User: What is the target, and where does the binder sit on it? These are the sequences.

Target: MDTLTINWHITEACNFQCKYCFAKWTRHDQKEILHMPSKVGLLLEEISQLPSLLDFKVLRLNLVGGEIFLYPKPLLHILQEAKARNMHLSAITNGSLLNQCLNELIATYFETIGFSVDSLNATTNTAIGRGVKRKAMDIAQIKADISSIRACNPQIQLKINNGKFLKCSPLSIEVWQSTIKNFKHF

Starting minibinder: MSEEEFARETMRQFRERVVSYVRLLQRQGYRILSIDERAKRADLGDGGLELLPKAKINVAPEPPR

Modelled complex:
């Protein structure tokens, strides 16, 4: 095995309310670590040690969640810290918040980026609820953003995802929750 | 212990648990496909330090050989 893939759910917040998206929904106000630069650094440092400890040569950090482009400044910090640790970067996005600045950021940092595929058909997206405040995704704008990204980085892999980012393996095991709660009884 | 010291120790223990579970799964004849990371909580508002790292280790059976 050459590549270890870490799917990091950086936020549960999303600007869409899709009828079938299971990853986003509670707009629960939890303190997410993406807003805490020092904790981001600690997490990425620990993740960066996993490949050698598990006999992998390369680490791919795949950024997922609700919508990763909701918080551009925290995202940039994550990308900088990950690249400093030689992580290969990928992401999944609905594409609705992209602009020239974010397109350049994508072209600079990501090797692969996936777009939620049902979002490329405006009529279908309206029917399935992919949109903000009754506004369907602007397919023409997303195609323009894709072209801009490829112009800046011709090597980038652009993929269409059909809403199944985290593949269901036949088997998975959840690791323990917080050890900090147990630690405070020390 | 400072907030940063608690967070560092929590992340270190998280890494150790992930490695332990991966090794257990490998001994059971599985290979690792990916790890889903969901560390997303630090409870700094009420004086307590609470960090909830969570991972889901996705596996498949190792091909026979």
């Amino acid at each position: 095995m050459d590549t270890l893939t870490i799917n990091w759910h950086i936020t549960e917040a999303c600007n869409f309310q899709c009828k079938y998206c299971f990853a986003k929904w509670t707009r629960h106000d939890q303190k997410e670590i993406l807003h805490m630069p020092s904790k981001v650094g600690l997490l990425l440092e620990e993740i960066s040690q996993l490949p050698s400890l598990l006999d992998f040569k390369v680490l791919r950090l795949n950024l997922v969640g609700g919508e990763i482009f909701l918080y551009p400044k925290p995202l940039l910090h994550i990308l900088q810290e990950a690249k400093a640790r030689n992580m290969h970067l990928s992401a999944i996005t609905n594409g609705s918040l992209l602009n020239q600045c974010l397109n350049e950021l994508i072209a600079t940092y990501f090797e692969t980026i996936g777009f939620s595929v049902d979002s490329l058909n405006a009529t279908t997206n309206t029917a399935i609820g992919r949109g903000v405040k009754r506004k369907a995704m602007d397919i023409a704008q997303i195609k323009a953003d894709i072209s801009s990204i490829r112009a800046c980085n011709p090597q980038i892999q652009l993929k269409i995802n059909n809403g199944k980012f985290l593949k269901c393996s036949p088997l998975s095991i959840e690791v323990w929750q917080s050890t900090i709660k147990n630690f405070k009884h020390f | 212990m400072s907030e940063e010291e608690f967070a560092r120790e929590t992340m270190r223990q998280f890494r150790e648990r992930v490695v332990s579970y991966v090794r257990l799964l490998q001994r059971q004849g599985y290979r690792i496909l990916s790890i889903d990371e969901r560390a997303k909580r630090a409870d700094l508002g009420d004086g307590g330090l609470e960090l909830l790292p969570k991972a889901k280790i996705n596996v498949a059976p190792e091909p026979p050989r």

Model: The target is a bacterial radical SAM protein, possibly a single domain of it. Its site combines a largely hydrophobic helical surface, from Lys39 to Leu54, with strand edges around Thr5 to His9 and Leu171 to Val175. The 65-residue binder lays its helix against that surface and pairs a strand with each edge. All structures and binding effects here are computed, not measured.

User: What does the binder mutation Ile35→Lys do?

Model: Ile35, in the binder's first strand, rests on target Leu4 and Ile6 and forms backbone hydrogen bonds with Thr5 and Asn7. By the model, the mutant is far less likely to bind than the starting design. It cannot be placed reliably on the target, probably because a charged side chain is costly to bury among hydrophobic ones.

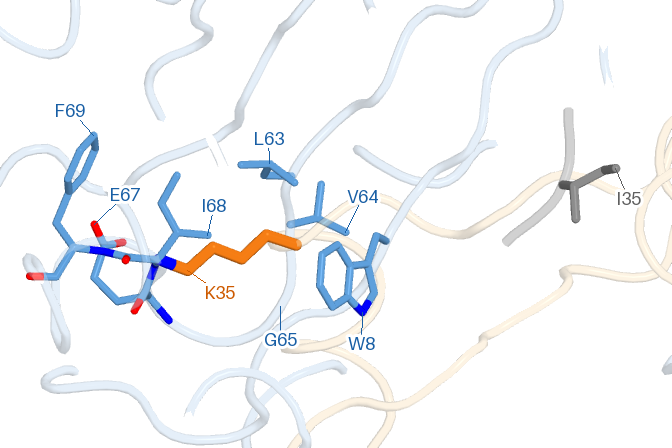
Ile35→Lys overlaid on the earlier pose, with the old side chain gray, the new one orange and target residues, including Trp8, Leu63 and Ile68, blue. Dashes in these pictures mark polar contacts in a single prediction; a bond that most other predictions lack is treated as absent in the text.

User: What about Leu49→Met?

Model: Leu49, in the binder's second strand, has no consistent contact with the target. The score is essentially unchanged, so the starting design stays. Methionine finds no partner either, and binder Arg23 loses its salt bridge to target Asp55 at no evident cost.

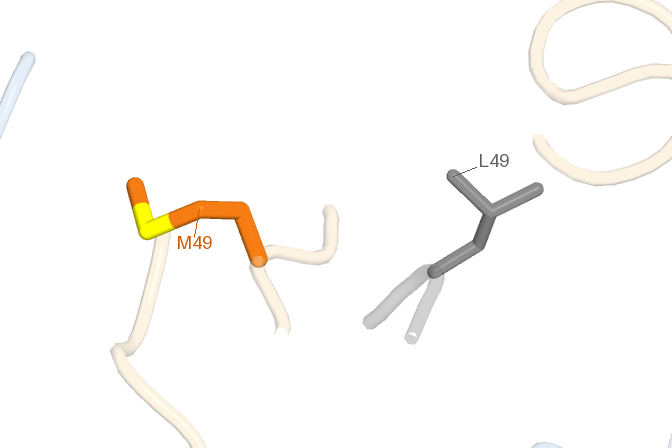
Leu49→Met, with the old binder overlaid on the new pose and no target residue near enough to draw.

User: And Val18→Met?

Model: Val18, in the binder's helix, leans on target Val175. This mutant is about as likely to bind as the start, by the model, and is set aside. Methionine only grazes Val175. Binder Arg41 gains backbone pairing with target Lys31 while binder Met11 leaves target Leu43, changes that may offset each other.

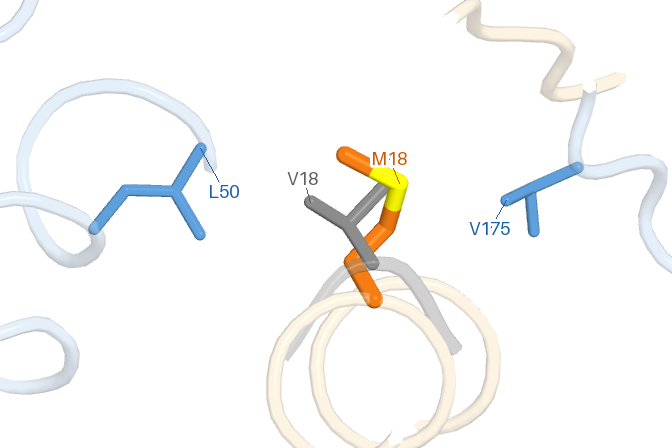
Val18→Met beside target Leu50 and Val175.

User: How does Met11→Leu fare?

Model: Met11 reaches from the binder's helix to target Leu43 and Glu46. The mutant is superior by the score and becomes the best design so far. Leucine keeps those contacts and adds target Leu42. Elsewhere, binder Phe14 meets target Trp176, while binder Val18 and Ala39 lose their packing. Leucine is less flexible than methionine and may settle more readily against the target's leucines.

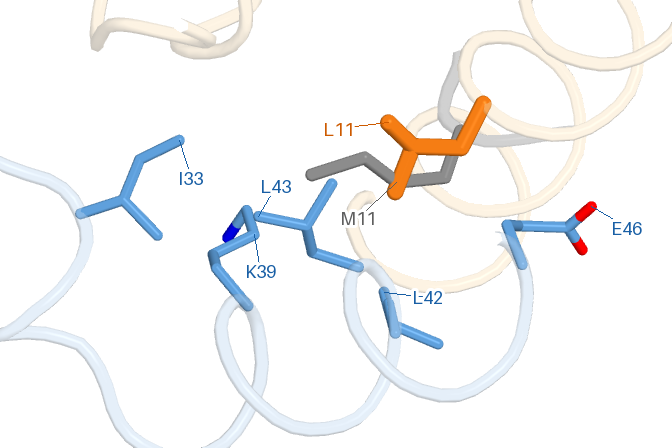
Met11→Leu among target Leu42, Leu43 and Glu46.

User: With Leu11 in place, what does Arg8→Trp do?

Model: Arg8, in the same helix, lies against target Leu42. The model makes this mutant less likely to bind, so arginine stays. Tryptophan still touches Leu42, but despite gains elsewhere, binder Glu3 loses a salt bridge to target Lys39 and binder Arg38 a hydrogen bond to target His9. A flexible, charged side chain may suit this spot better than a bulky ring.

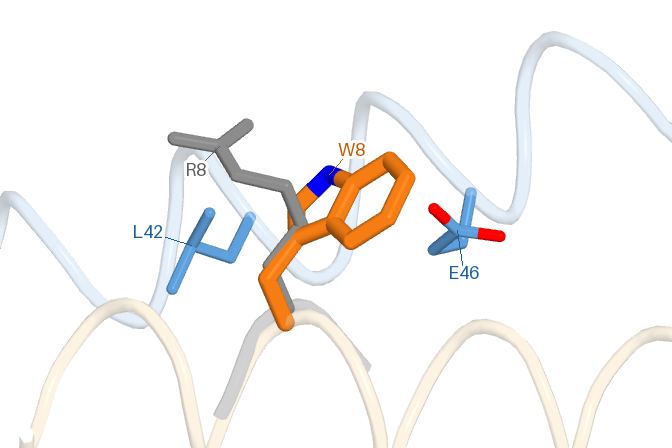
Arg8→Trp near target Leu42 and Glu46.

User: What happens with Ile57→Thr?

Model: Ile57, in the second strand, pairs its backbone with target Ile173 and sets its side chain against Val175. By the score, the mutant is far inferior to the best design so far and is dropped. No dependable bound arrangement emerges. Threonine is branched like isoleucine but smaller and polar, which suggests that this strand pairing needs hydrophobic support.

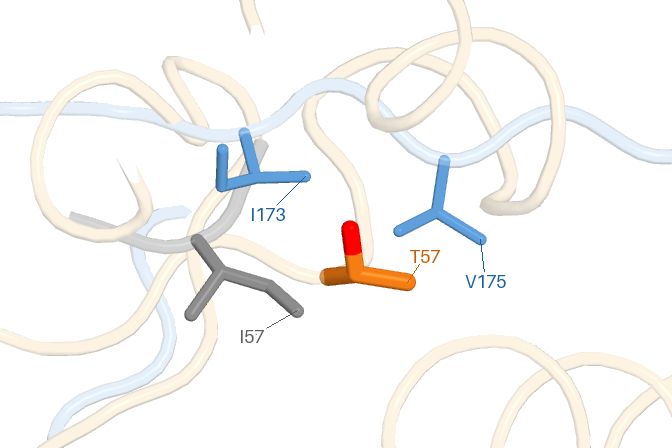
Ile57→Thr overlaid on the earlier pose, beside target Ile173 and Val175.

User: And Phe6→Met?

Model: In the best design so far, Phe6 of the helix touches target Ile180 and Lys181. The modelled likelihood of binding hardly moves, and phenylalanine stays. Methionine makes no lasting contact, but binder Ala39 regains target Leu43 and binder Arg41 pairs with target Lys31. Either the ring contributes little or these gains compensate.

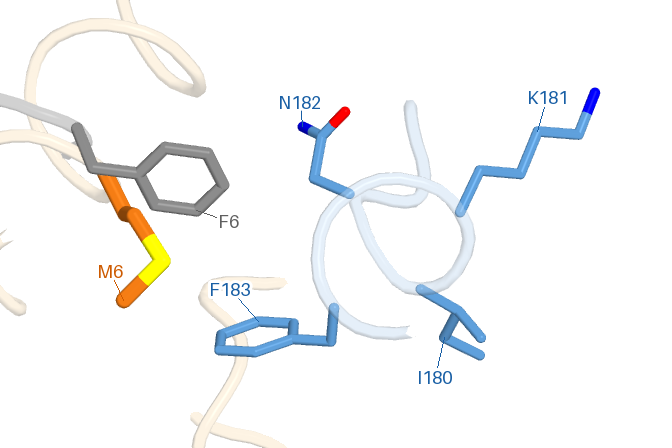
Phe6→Met beside target residues Ile180 to Phe183.

User: What does Leu49→Ile do?

Model: Leu49 still has no regular partner on the target. This mutant is far more likely to bind, by the model, and is now the best design so far. Isoleucine reaches target Met36. Binder Ala39 picks up target Leu43 and binder Lys40 meets target Gln30 and Lys31, though binder Leu51 leaves target Ile33. Since methionine made no difference here, hydrophobicity alone is an unlikely explanation. Isoleucine branches at its beta carbon, which favors strands and may help position this part of the binder.

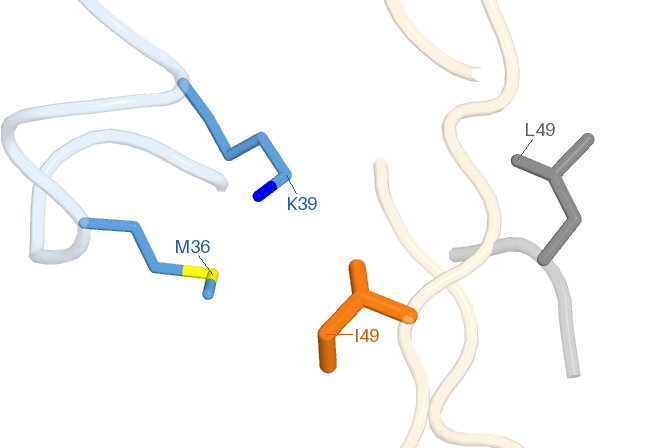
Leu49→Ile near target Met36 and Lys39, with the old binder overlaid on the new pose.

User: Building on Leu11 and Ile49, what about Gly47→Asp?

Model: Gly47 sits in a binder loop without a stable target contact. The mutant comes out inferior by the score, so glycine is kept. Aspartate just brushes target Phe183. Binder Gln13 gains a hydrogen bond to target Gln177, but binder Asp43 loses its salt bridge to target Lys31. The loop may need backbone angles that glycine adopts more easily.

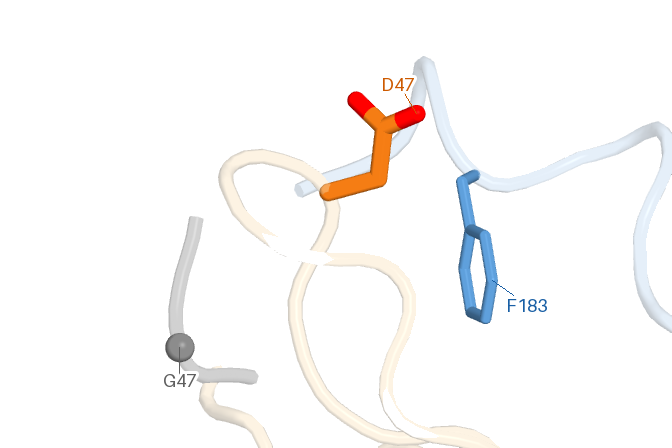
Gly47→Asp near target Phe183, with the old binder overlaid on the new pose.

User: How about Glu37→Ile?

Model: Glu37, in the first strand, pairs its backbone with target Asn7 and His9 and touches Trp8 and Leu43. The model rates the mutant more likely to bind, making it the best design so far. Isoleucine preserves the pairing but nestles against target Ile6 and Ile47 instead. Binder Ala39 gains backbone pairing with target Ile33, while some helix contacts go, including binder Leu11's with target Glu46. The likely benefit is replacing a charge in hydrophobic surroundings with a nonpolar, strand-favoring residue.

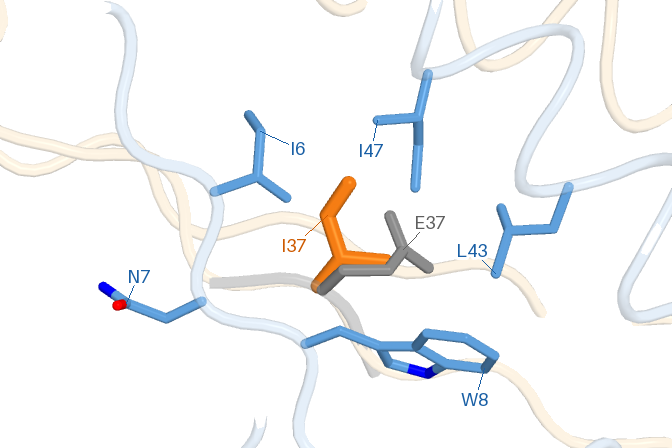
Glu37→Ile among target Ile6, Trp8, Leu43 and Ile47.

User: With Ile37 carried forward too, what does Leu11→Ile do?

Model: Leu11 now touches target Leu42 and Leu43. The designs are about level by the score, and leucine remains. Isoleucine holds the same contacts and adds target Glu46, while binder Ile49 loses the packing it had acquired on target Phe183. This patch seems to accept either branching pattern.

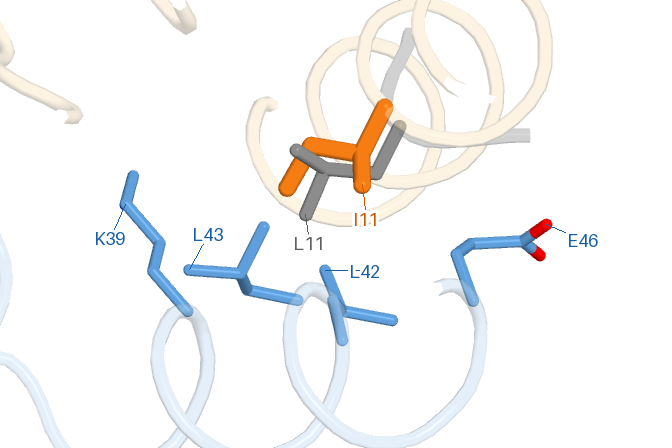
Leu11→Ile beside target Leu42, Leu43 and Glu46.

User: And Leu51→Val?

Model: Leu51, in the second strand, now rests against target Lys39. Binding is about equally likely by the model, so the mutation is not kept. Valine still reaches Lys39, suggesting that a shorter side chain suffices. Binder Arg41 no longer sits near that lysine's like charge, but binder Lys40 and Ala42 lose touch with target Gln30.

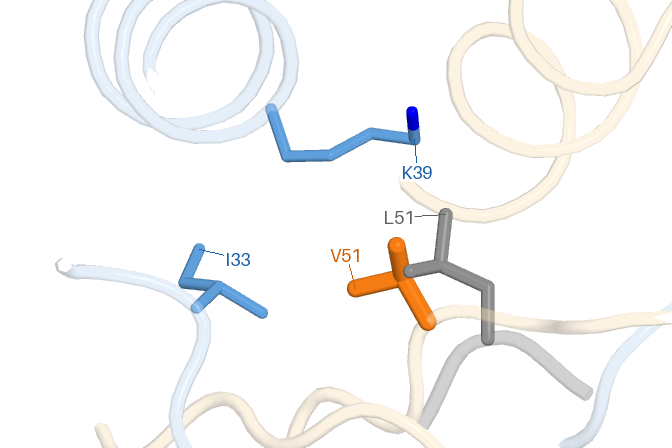
Leu51→Val near target Ile33 and Lys39.

User: What comes of Arg38→Asn?

Model: Arg38, in the first strand, lies against target His9 and hydrogen-bonds to it. The score shows no real difference, and arginine stays. Asparagine only skims target Trp8 and His9, so arginine's interaction there appears dispensable.

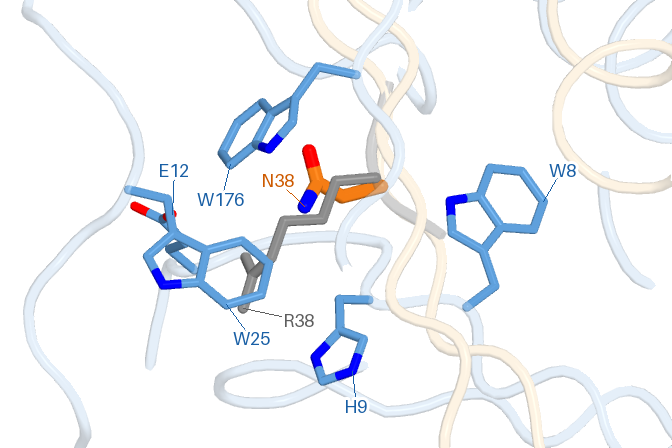
Arg38→Asn near target Trp8, His9 and Glu12.

User: What about Asp36→Asn?

Model: Asp36, on the same strand, hydrogen-bonds to target Asn7 and His9 and presses against the histidine. The mutant is neither superior nor inferior by the score, so aspartate remains. Asparagine keeps only the bond to Asn7, implying that the charge and the His9 contact add little.

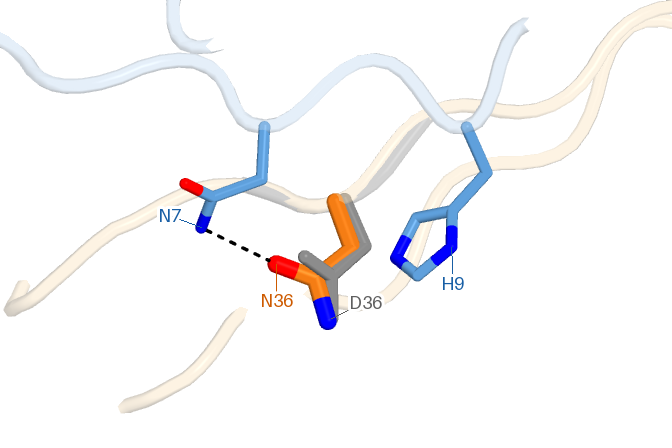
Asp36→Asn beside target Asn7 and His9.

User: How does Glu4→Tyr fare?

Model: Glu4, early in the helix, makes only glancing contact with target Leu42. By the model, the mutant is about as likely to bind, and it is not adopted. Tyrosine lies across target Ser38 and Leu42. Binder Asn58 and Val59 gain contacts with target Ser169, while binder Leu51 leaves target Lys39. Extra packing at this edge seems to be worth little.

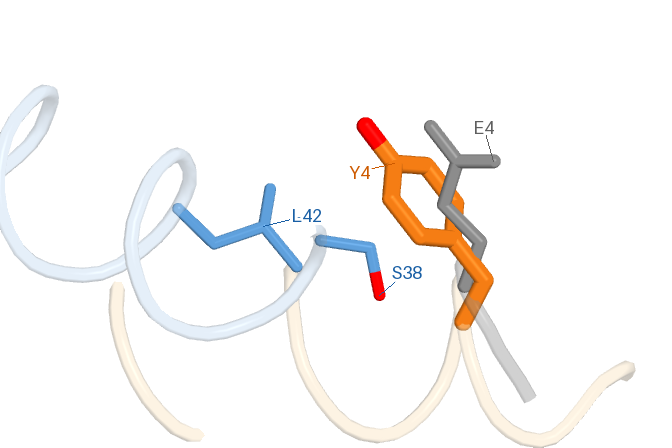
Glu4→Tyr beside target Ser38 and Leu42.

User: And Val59→Phe?

Model: Val59, in the second strand, meets target Leu171 through both backbone pairing and packing. The score holds roughly steady, so valine stays. Phenylalanine keeps those interactions and extends to target Ser172 and Ile173, while binder Ser34 loses its hydrogen bond to target Asn7. The backbone pairing, which both residues supply, may matter more than size.

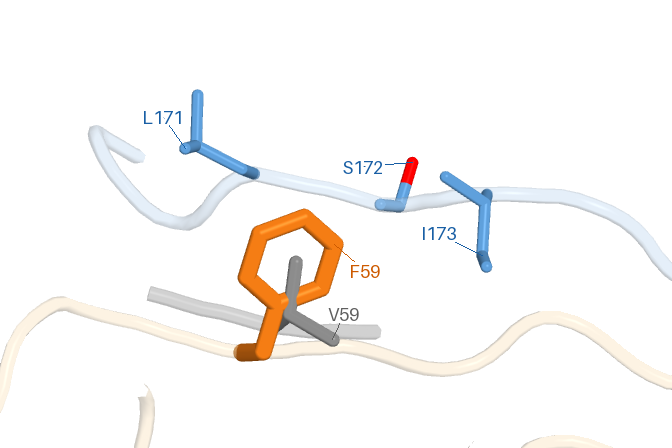
Val59→Phe along target Leu171, Ser172 and Ile173.

User: What does Leu11→Trp do?

Model: Leu11 sits against target Leu42 and Leu43. The model finds the mutant no more or less likely to bind, and leucine is retained. Tryptophan keeps those neighbors, adds target Ile33 and Glu46, and hydrogen-bonds to the backbone of Lys39. There seems to be room for a large hydrophobic residue, but the contacts do not explain why it brings no gain.

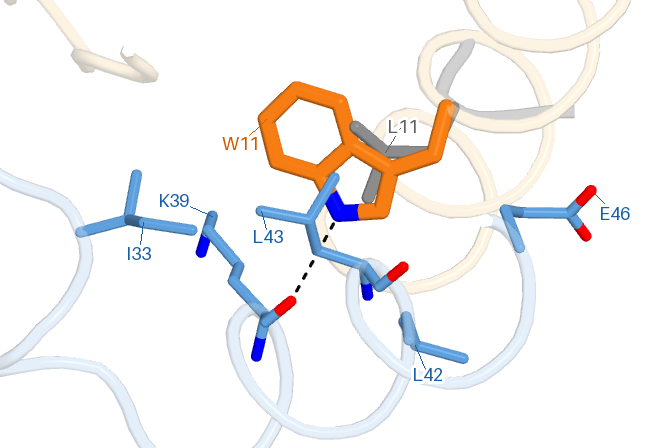
Leu11→Trp among target Ile33, Lys39, Leu42, Leu43 and Glu46.

User: What about Ile35→Val?

Model: Ile35 pairs with target Thr5 and Asn7 and touches Ile6. The mutant is comparable by the score, leaving the best design so far unchanged. Valine preserves all these contacts. Set beside the lysine result, this suggests that nonpolar, strand-favoring character matters more here than exact size.

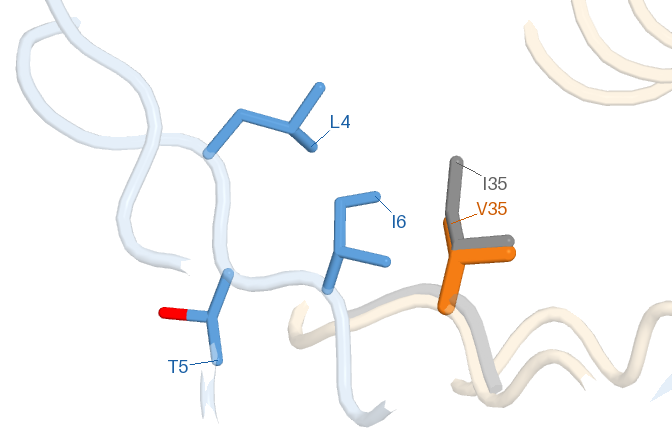
Ile35→Val beside target Leu4, Thr5 and Ile6.

User: Which design is best overall?

Model: The one carrying Met11→Leu, Leu49→Ile and Glu37→Ile. By the model, it is far more likely to bind than the start, and its interface is predicted with confidence.

Final design: MSEEEFARETLRQFRERVVSYVRLLQRQGYRILSIDIRAKRADLGDGGIELLPKAKINVAPEPPR

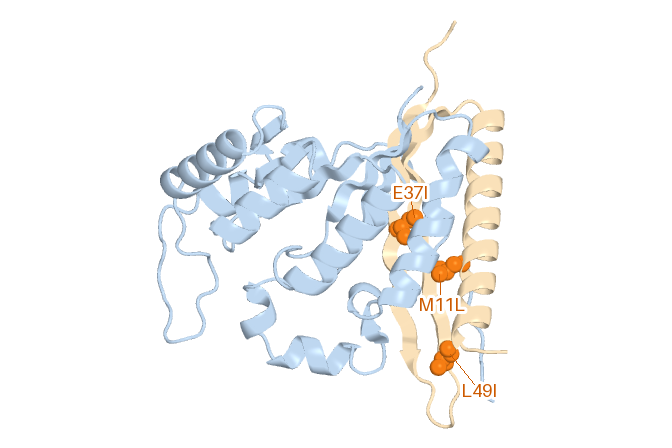
The final complex, with the target pale blue, the binder pale orange and the side chains that differ from the start as orange spheres.

User: So what does this target want from a binder?

Model: The predictions favor strand pairing backed by hydrophobic, beta-branched side chains. On the binder, that means isoleucine or valine at 35 against target Ile6, isoleucine at 37 against target Ile6 and Ile47, and isoleucine at 57, paired with target Ile173. They also favor isoleucine over leucine or methionine at binder position 49, which in the final design pairs with and rests on target Phe183.

In the binder's helix, position 11 covers target Leu42 and Leu43. Leucine is preferred to methionine there, and isoleucine and tryptophan do about as well as leucine. Binder Arg15 and Arg23 form salt bridges with target Glu46 and Asp55, and binder Val19 and Val22 cover target Leu54, though no mutant tests their importance.

The predictions argue against lysine at binder position 35, glutamate at 37, threonine at 57, tryptophan at 8 and aspartate in place of the loop's Gly47. They are largely indifferent to asparagine at 36 or 38 and to aromatic bulk at 4 or 59, so added contacts alone are a poor guide to predicted binding.